A tryptophan sits on a β-strand of the target, an ABM domain-containing protein from Kribbella, at a site that also takes in helices bearing several acidic residues. The binder is a nanobody of 124 residues, numbered sequentially along its chain rather than by an antibody scheme.

Target sequence: METFEVRIAGFADVDEALAMQETVARVLCPEQEHNGPCEVPWGFSVDGPDQLVLGIYATAEKAASVVEDVRPAVEPREVTLMNGTPGRFDELADQYRIEHPAR

Starting nanobody: QVQLQESGGGLVQAGGSLRLSCAASGRTKLIFGMGWFRQAPGKEREFVAAIEWIYGRTYDADSVKGRFAISRDNAKNTVYLQMNSLKPEDTAVYYCAASRLFRPPYAPRSYDYWGQGTQVTVSS

In silico complex, binder last:
């Protein structure tokens, strides 16, 4: 389990990027009570004025699957998968521990 | 960009109730979550409750479960913390926080904006 970043570019401004959050979230987790991706910590950040960054705490295989699910939902915007930026999404691992206590 | 104003704090006897309010102003259409934290003297800031805008889910710390409830008034960009069955250990400064980003609700670093705090004092 590692932090990955799914970066979405091509927004006119930060307000447009922020407005995309719900669309992307519902691709990952259509309902709050669903299993699978909803149980993996994720959250958003922004990078500069024009990128929405989805952080996920997952396996590399899961992260690649997320990119392929997000890409059609945000067309024609460019989607790139990257390793997590140190310090940006440190809280995702903490959330995993809180929501998945030992046993 | 966003300003938060807490209200509703004060002095109350143990077993009593208070309702805190946090009104957001400024560029509020971009808020995706709000929450409450508290800090007693000499202690670390502690998560209390949060609500997020995408699914409407609420989150409560174990220490307040069943006693406190967070709710939201969409029309006013205001969140409330109903605090019932108050105990002396609930005495703290309560801070409202907001984020433009949907993020894990438990950590202070998930939040971009903070209020100045409102004092809640529960006498024994």
């Amino acid at each position: 389990m590692e932090t990955f970043e799914v970066r979405i570019a091509g927004f006119a401004d930060v307000d447009e990027a922020l407005a995309m959050q719900e669309t992307v979230a519902r691709v990952l987790c259509p309902e709050q009570e669903h299993n699978g991706p909803c149980e993996v910590p994720w959250g958003f950040s922004v990078d500069g004025p024009d990128q929405l960054v989805l952080g996920i705490y997952a396996t590399a295989e899961k992260a690649a699957s997320v990119v392929e699910d997000v890409r059609p939902a945000v067309e024609p915007r460019e989607v790139t998968l990257m390793n997590g930026t140190p310090g940006r999404f440190d809280e995702l691992a903490d959330q995993y521990r809180i929501e998945h206590p030992a046993r | 960009q966003v300003q938060l104003q807490e209200s509703g704090g004060g002095l109350v006897q143990a077993g009593g109730s208070l309702r805190l309010s946090c009104a957001a102003s400024g560029r509020t259409k971009l808020i995706f979550g709000m929450g409450w934290f508290r800090q007693a003297p000499g202690k670390e800031r502690e998560f209390v409750a949060a609500i997020e805008w995408i699914y409407g889910r609420t989150y409560d710390a174990d220490s307040v479960k069943g006693r406190f409830a967070i709710s939201r008034d969409n029309a006013k960009n205001t969140v409330y913390l109903q605090m019932n069955s108050l105990k002396p250990e609930d005495t703290a400064v309560y801070y409202c926080a907001a984020s433009r980003l949907f993020r894990p609700p438990y950590a202070p670093r998930s939040y971009d904006y903070w209020g100045q705090g409102t004092q809640v004092t529960v006498s024994s």

Every structure and every effect on binding described here comes from computation, and none has been measured.

In the starting model, the binder's CDR3 lies against that tryptophan, Trp42, and pairs backbone to backbone with the target's Phe44. It continues toward the target's acidic Asp90, Glu91 and Asp94. CDR1 meets the target's helix at Asp15 and Gln21, while CDR2 covers Glu22, Ala25 and the loop containing Cys29. Each mutant is made from the best design so far and compared with it, and edits always refer to binder residues.

Leu30Val/Tyr55Asp/Arg57Lys is expected to lower affinity for the target. Val30 loses leucine's contact with the target's Asp15, and Lys57 loses arginine's contact with Gln32. Tyr55 rests against the target's Cys29 and Gln32 and hydrogen-bonds to the backbone of Ala25 and Cys29, whereas Asp55 only grazes Gln32 and His34. Losing the ring is a plausible cause, though the three edits cannot be separated.

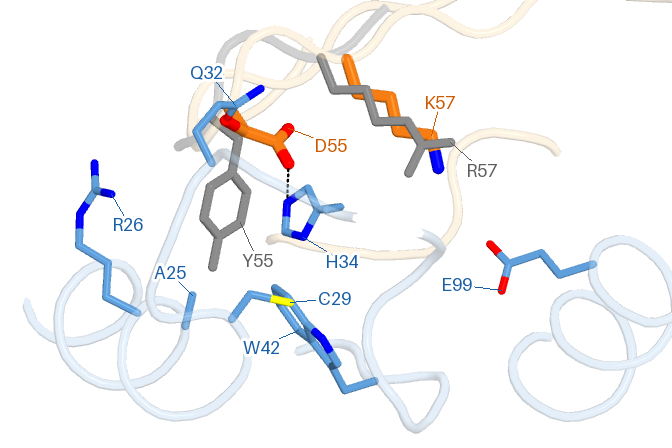
Tyr55Asp and Arg57Lys near the target's Ala25, Cys29 and Gln32, with old side chains gray, new ones orange and target residues blue. These views use one predicted model apiece and draw its polar contacts as dashes; the text goes by what most predictions agree on, which may be fewer bonds.

Following Phe102Ile, predicted binding is enhanced. This CDR3 residue keeps its backbone hydrogen bonds to the target's Gln21 and Phe44 and still nestles against Trp42 and Phe44, but isoleucine also presses against Gln21. A compact, β-branched side chain probably fits this space better, and it suits a backbone paired with a strand. The edit is carried forward.

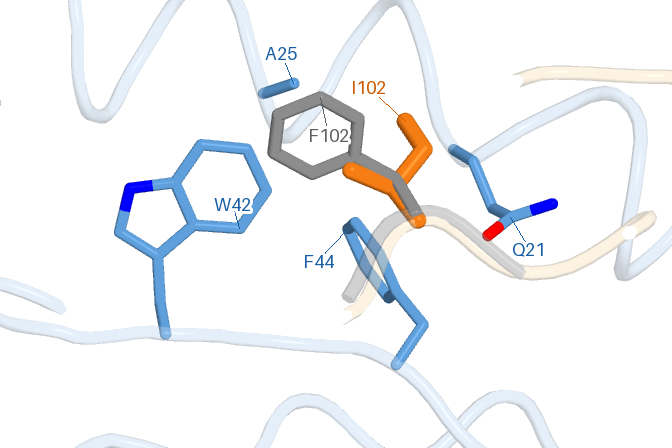
Phe102Ile among the target's Gln21, Ala25, Trp42 and Phe44.

Phe32Tyr comes out about equivalent to the best design so far in predicted binding. Either ring leans on the target's Gln21, and the added hydroxyl finds no partner. Phe32 stays.

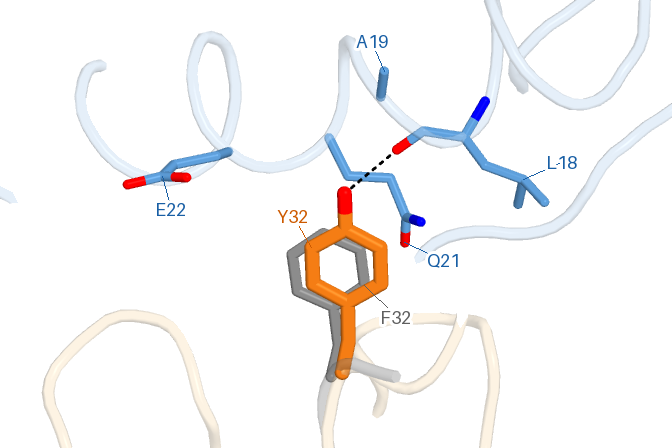
Phe32Tyr beside the target's Leu18, Gln21 and Glu22.

The modelled grip of the Leu30Ile/Arg100Asn/Arg103Asn mutant loosens. Ile30 loses leucine's contacts with the target's Asp15, Leu18 and Ala19, and the binder's Phe32 slips off Gln21. Asn100 preserves the contacts with Leu18 and Gln21. Asn103 trades a salt bridge to the target's Glu91 and a hydrogen bond to the Arg88 backbone for a bond to the Phe44 backbone. Removing two positive charges near an acidic surface may hurt, but no single edit can be blamed.

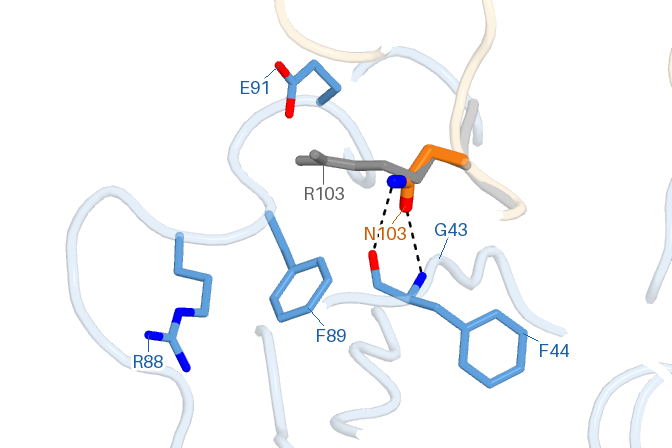
Arg103Asn with the target's Phe44, Arg88 and Glu91.

Arg27His is predicted to be about as effective a binder as the best design so far. The salt bridge from CDR1 to the target's Asp15 disappears, and histidine makes no lasting contact in its place. That bridge seems to be worth little, as is common when water competes for both charges. The edit is not kept.

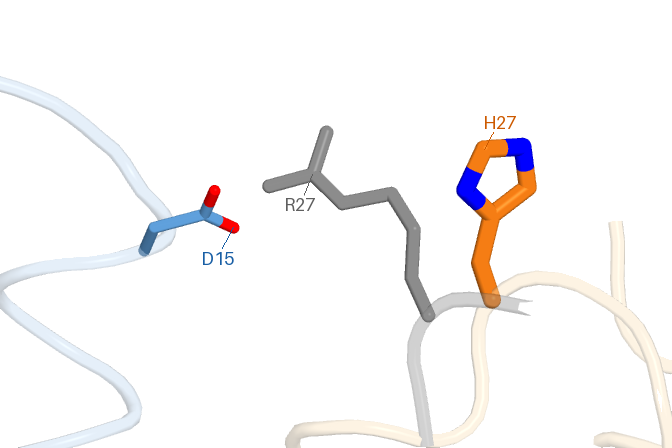
Arg27His and the target's Asp15.

Leu30Gly/Leu101Met/Ser110Tyr is expected to leave affinity roughly intact. Gly30 gives up the target's helix, and Met101 holds Phe44 and Ser45 but not Leu18. Meanwhile Tyr110 lies against the target's Glu91 and hydrogen-bonds to it, where serine only brushes it. The binder's Arg57 gains a salt bridge to Glu99, and its Arg103 reaches Gly43 and Phe89. Gains may offset losses, and none of the edits is retained.

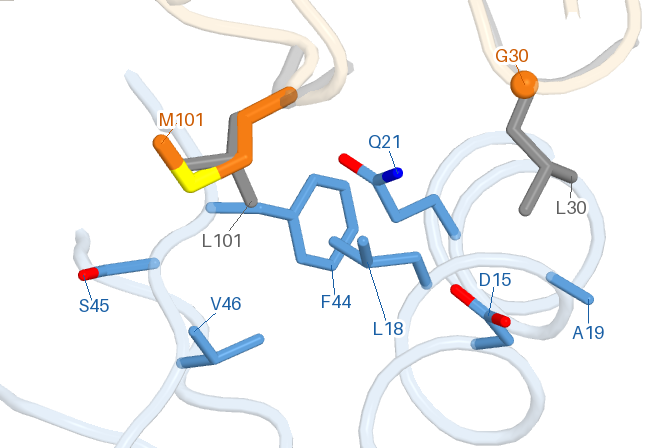
Leu101Met and Leu30Gly near the target's Asp15, Leu18, Phe44 and Ser45.

Following Arg103Trp, computed binding is sharply reduced. Tryptophan settles against the target's Trp42 and Gly43, abandoning the Glu91 salt bridge and the hydrogen bond to the Arg88 backbone. The binder's Leu30 and Leu101 also lose Leu18, and Phe32 loses Gln21. New nonpolar contact apparently cannot replace a charge that anchors the loop.

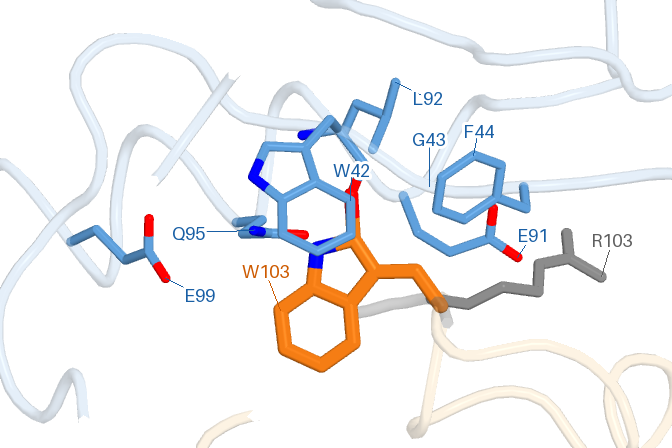
Arg103Trp with the target's Trp42, Gly43 and Glu91.

Against the best design so far, Arg27Gly/Tyr55Trp/Ala107Leu is predicted to be stronger. Trp55 gives up tyrosine's hydrogen bonds but spreads its larger ring over the target's Ala25, Cys29 and Trp42. Leu107 reaches Glu91 and Asp94, which alanine does not. Gly27 drops the salt bridge to Asp15, and the binder's Arg100 picks one up, while Arg103 loses its bond to the Arg88 backbone. Extra buried surface is a likely explanation, although the credit belongs to the set. All three edits are carried forward.

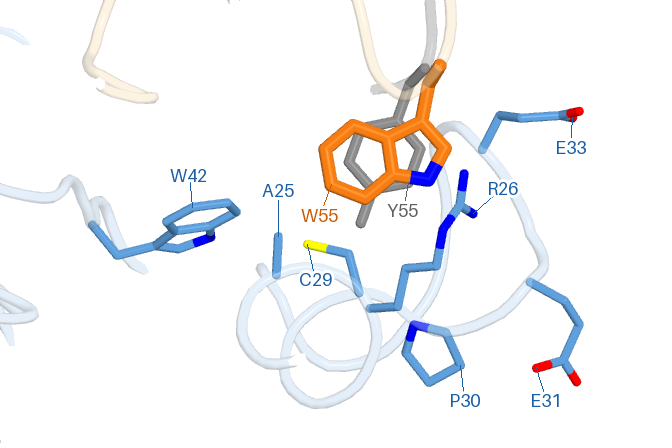
Tyr55Trp beside the target's Ala25, Cys29 and Trp42.

The predicted grip of the Pro104Asn mutant neither tightens nor loosens appreciably. Proline touches the target's Glu91, Leu92 and Gln95, and asparagine keeps only Glu91. The binder's Arg103 regains the Arg88 backbone and meets Phe89, but Arg100 loses Asp15, Leu101 loses Leu18 and Tyr106 loses Ile98. This looks like an even exchange, and the best design so far is unchanged.

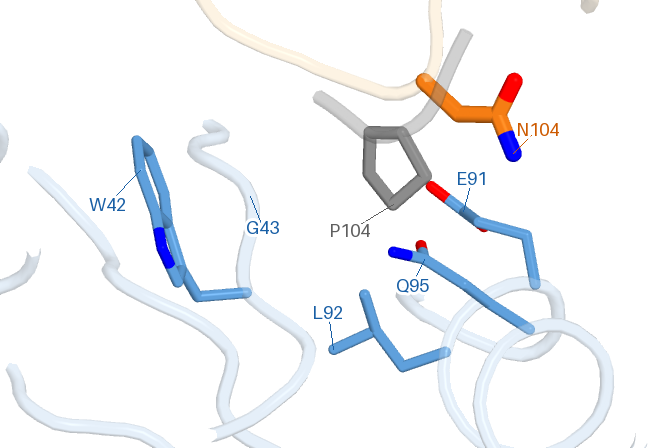
Pro104Asn near the target's Glu91, Leu92 and Gln95.

Phe32Pro/Leu101Phe is predicted to be a weaker binder. Pro32 no longer reaches the target's Gln21, while Phe101 adds Val46 to leucine's contacts with Leu18, Phe44 and Ser45. Salt bridges from the binder's Arg100 to Asp15 and from Arg109 to Glu91 vanish. Proline might distort CDR1, or the new ring might displace CDR3.

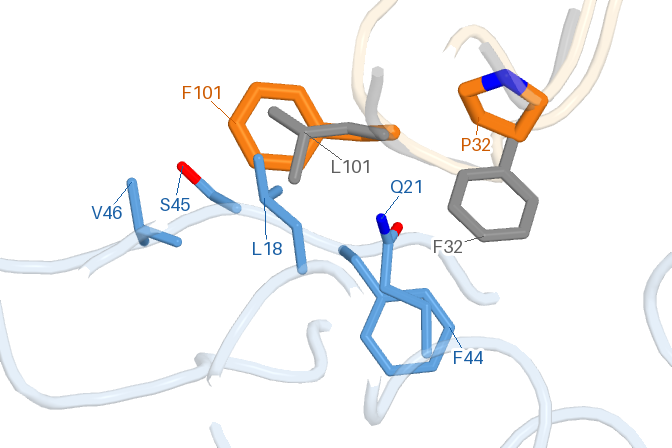
Leu101Phe and Phe32Pro with the target's Leu18, Gln21, Phe44 and Val46.

Pro104Asn/Ser110Asn is expected to raise affinity. The contacts shift just as they do with Pro104Asn alone, and Asn110, like serine, only skims the target's Glu91. Since Pro104Asn by itself is neutral, the comparison points to Ser110Asn, at least alongside Asn104. The contacts do not explain the gain. Both edits are carried forward.

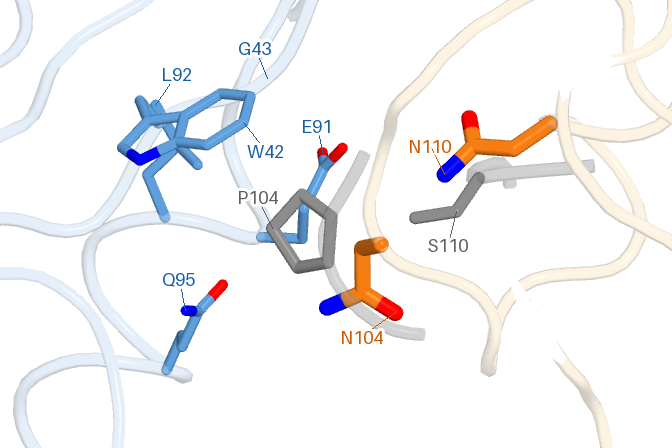
Pro104Asn and Ser110Asn near the target's Glu91, Leu92 and Gln95.

Following Trp55Ser/Ile102Tyr, predicted binding falls steeply. Ser55 leaves the target's Ala25, Cys29 and Trp42 and makes only glancing contact with the loop from Gln32 to Asn35. The neighboring binder residue Ile54 loses its backbone hydrogen bond to Arg26. Tyr102 keeps its backbone bonds and its place against Trp42 and Phe44, but leans on Ala25 instead of Gln21. Both edits may contribute, since one strips a large ring from position 55 and the other returns a ring to 102, where isoleucine outperforms phenylalanine.

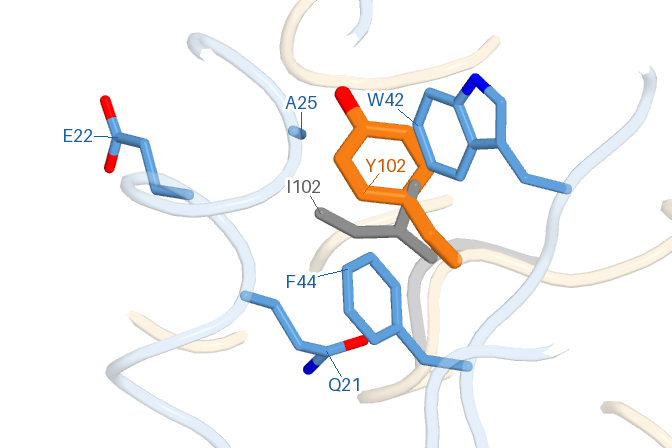
Ile102Tyr among the target's Gln21, Ala25, Trp42 and Phe44.

Phe32Ser/Leu101Phe is weaker in the prediction than the best design so far. Ser32 scarcely reaches the target's Gln21, while Phe101 adds Leu18 and Val46 to the contacts with Phe44 and Ser45. Again a ring at 101 touches more of the target without a net benefit, but again Phe32 is lost with it, so either edit could be responsible.

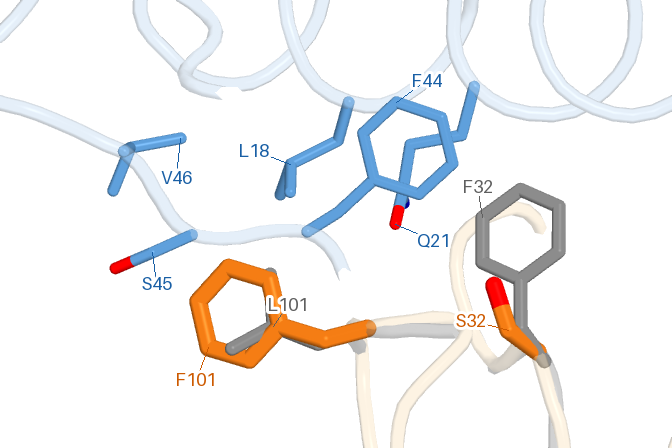
Leu101Phe and Phe32Ser with the target's Leu18, Gln21, Phe44 and Val46.

The modelled grip of the Asn110Gly mutant loosens. Only a faint contact with the target's Glu91 disappears at this position, but the binder's adjacent Arg109 exchanges its Glu91 salt bridge for a hydrogen bond to the Gly87 backbone. Position 110 may therefore act through the shape of CDR3, with flexible glycine letting its neighbor drift.

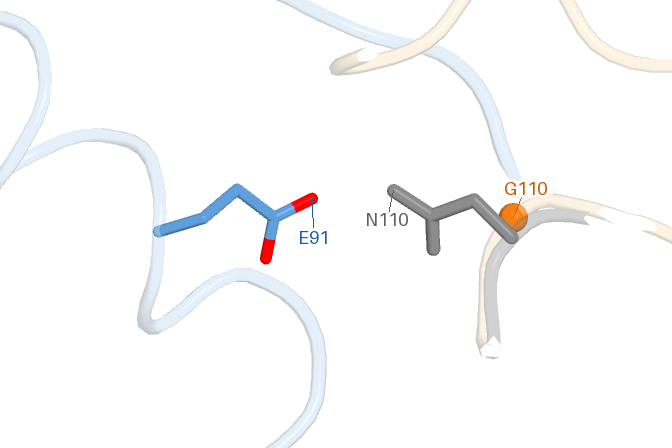
Asn110Gly beside the target's Glu91.

Ile54Val/Ile102Gly/Leu107Ile is predicted to be a much weaker binder. Val54 retains the target's Glu22 and Arg26, and Ile107 retains Glu91, although the binder's Arg109 loses its salt bridge there. Gly102 keeps both backbone hydrogen bonds but has no side chain to set against Gln21, Trp42 and Phe44. That empty space is the likeliest cause, suggesting that backbone pairing alone is insufficient.

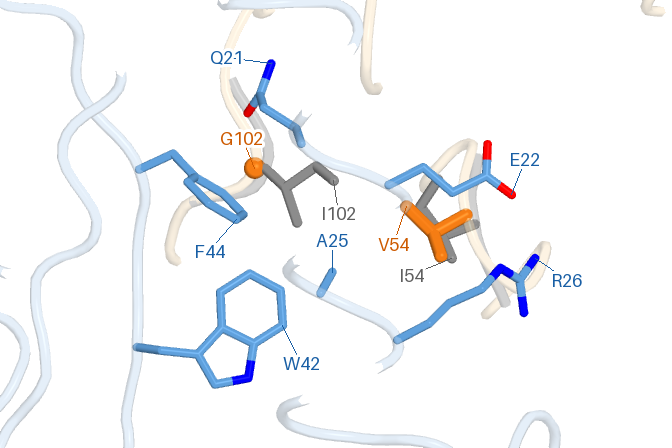
Ile102Gly and Ile54Val with the target's Gln21, Glu22, Arg26, Trp42 and Phe44.

Arg103Leu is expected to lower affinity greatly. Arginine bridges to the target's Glu91, bonds to the Arg88 backbone and lies along Phe89, whereas leucine merely brushes Gly43 and Phe44. Together with the tryptophan and asparagine mutants, this suggests that the position needs both reach and positive charge.

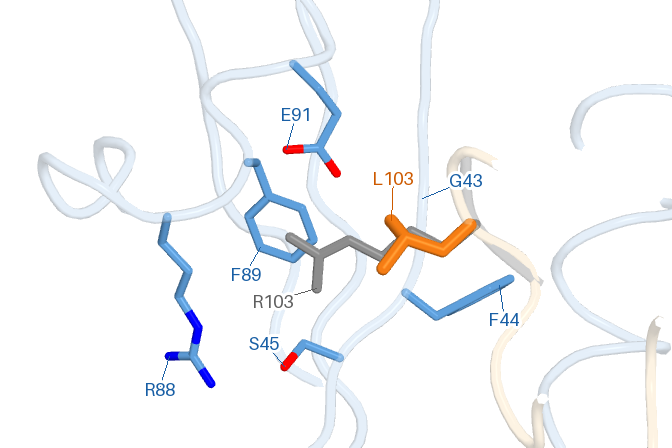
Arg103Leu with the target's Phe44, Arg88, Phe89 and Glu91.

Following Leu30Glu/Leu101Tyr, computed binding is reduced. Glu30 replaces leucine's contacts along the target's helix with a negative charge close to Asp15, which should repel it. Tyr101 reaches Leu18 and Val46 as well as Phe44 and Ser45, just as phenylalanine does. The ring at 101 accompanies a loss even with Phe32 present, though repulsion could account for this one.

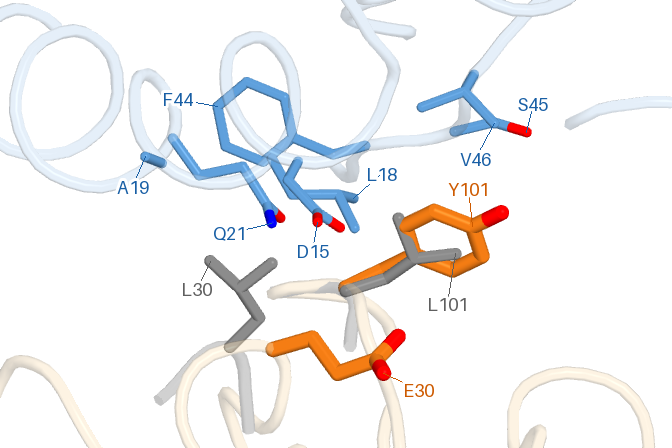
Leu101Tyr and Leu30Glu near the target's Asp15, Leu18, Phe44 and Val46.

Leu30Asn/Ile54Leu is about equivalent to the best design so far in predicted affinity. Asn30 stays against the target's Leu18 and hydrogen-bonds to the Asp15 backbone, and the binder's Lys29 now touches Asp15. Leu54 remains on Glu22 and Arg26 but loses the backbone hydrogen bond to Arg26. Both positions seem to allow some variation, and neither edit is kept.

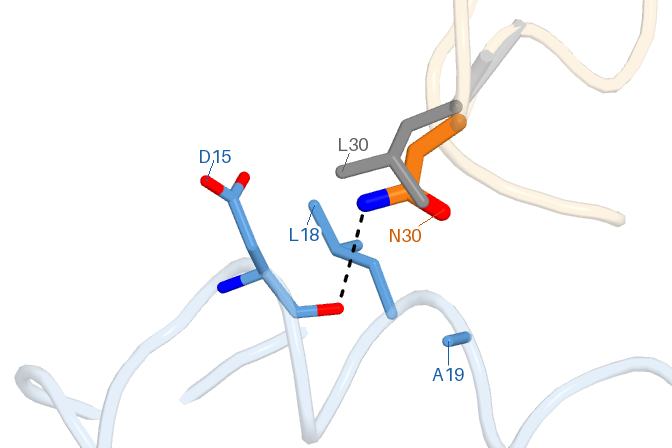
Leu30Asn beside the target's Asp15, Leu18 and Ala19.

The best design overall carries Arg27Gly/Tyr55Trp/Phe102Ile/Pro104Asn/Ala107Leu/Ser110Asn. It is predicted to bind far better than the starting nanobody, and its interface is modelled with confidence.

Final nanobody: QVQLQESGGGLVQAGGSLRLSCAASGGTKLIFGMGWFRQAPGKEREFVAAIEWIWGRTYDADSVKGRFAISRDNAKNTVYLQMNSLKPEDTAVYYCAASRLIRNPYLPRNYDYWGQGTQVTVSS

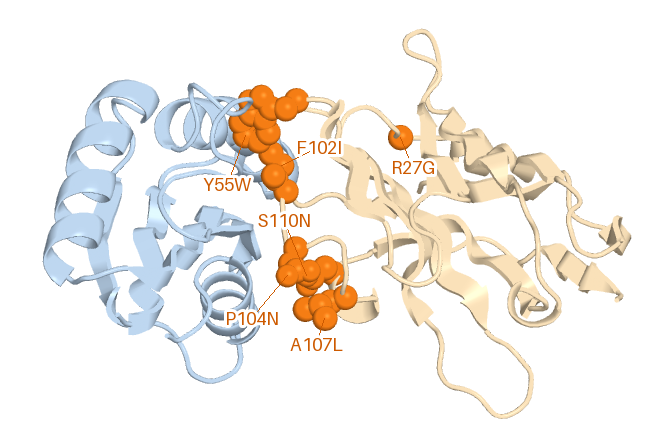
The final complex, with the target pale blue, the binder pale orange and side chains that differ from the start as orange spheres.

Against this target, the predictions favor a CDR3 that pairs its backbone with the target's Phe44 and places a compact hydrophobic side chain, isoleucine at 102, among Gln21, Trp42 and Phe44. They most clearly favor keeping arginine at 103, facing the target's Glu91 and the Arg88 backbone. The binder's Arg109 also bridges to Glu91, supported perhaps by asparagine at 110. A large aromatic at 55, over the target's Ala25, Cys29 and Trp42, and leucine at 107 appear helpful, though they are never tested alone. Binder position 32 accepts phenylalanine or tyrosine against Gln21, while the salt bridge from position 27 appears dispensable.

The predictions argue against uncharged residues at 103 and glycine at 110. With less certainty, because the edits come in groups, they also disfavor glycine or tyrosine at 102, small polar residues at 55, rings at 101, loss of the ring at 32, and a negative charge at 30 beside the target's Asp15.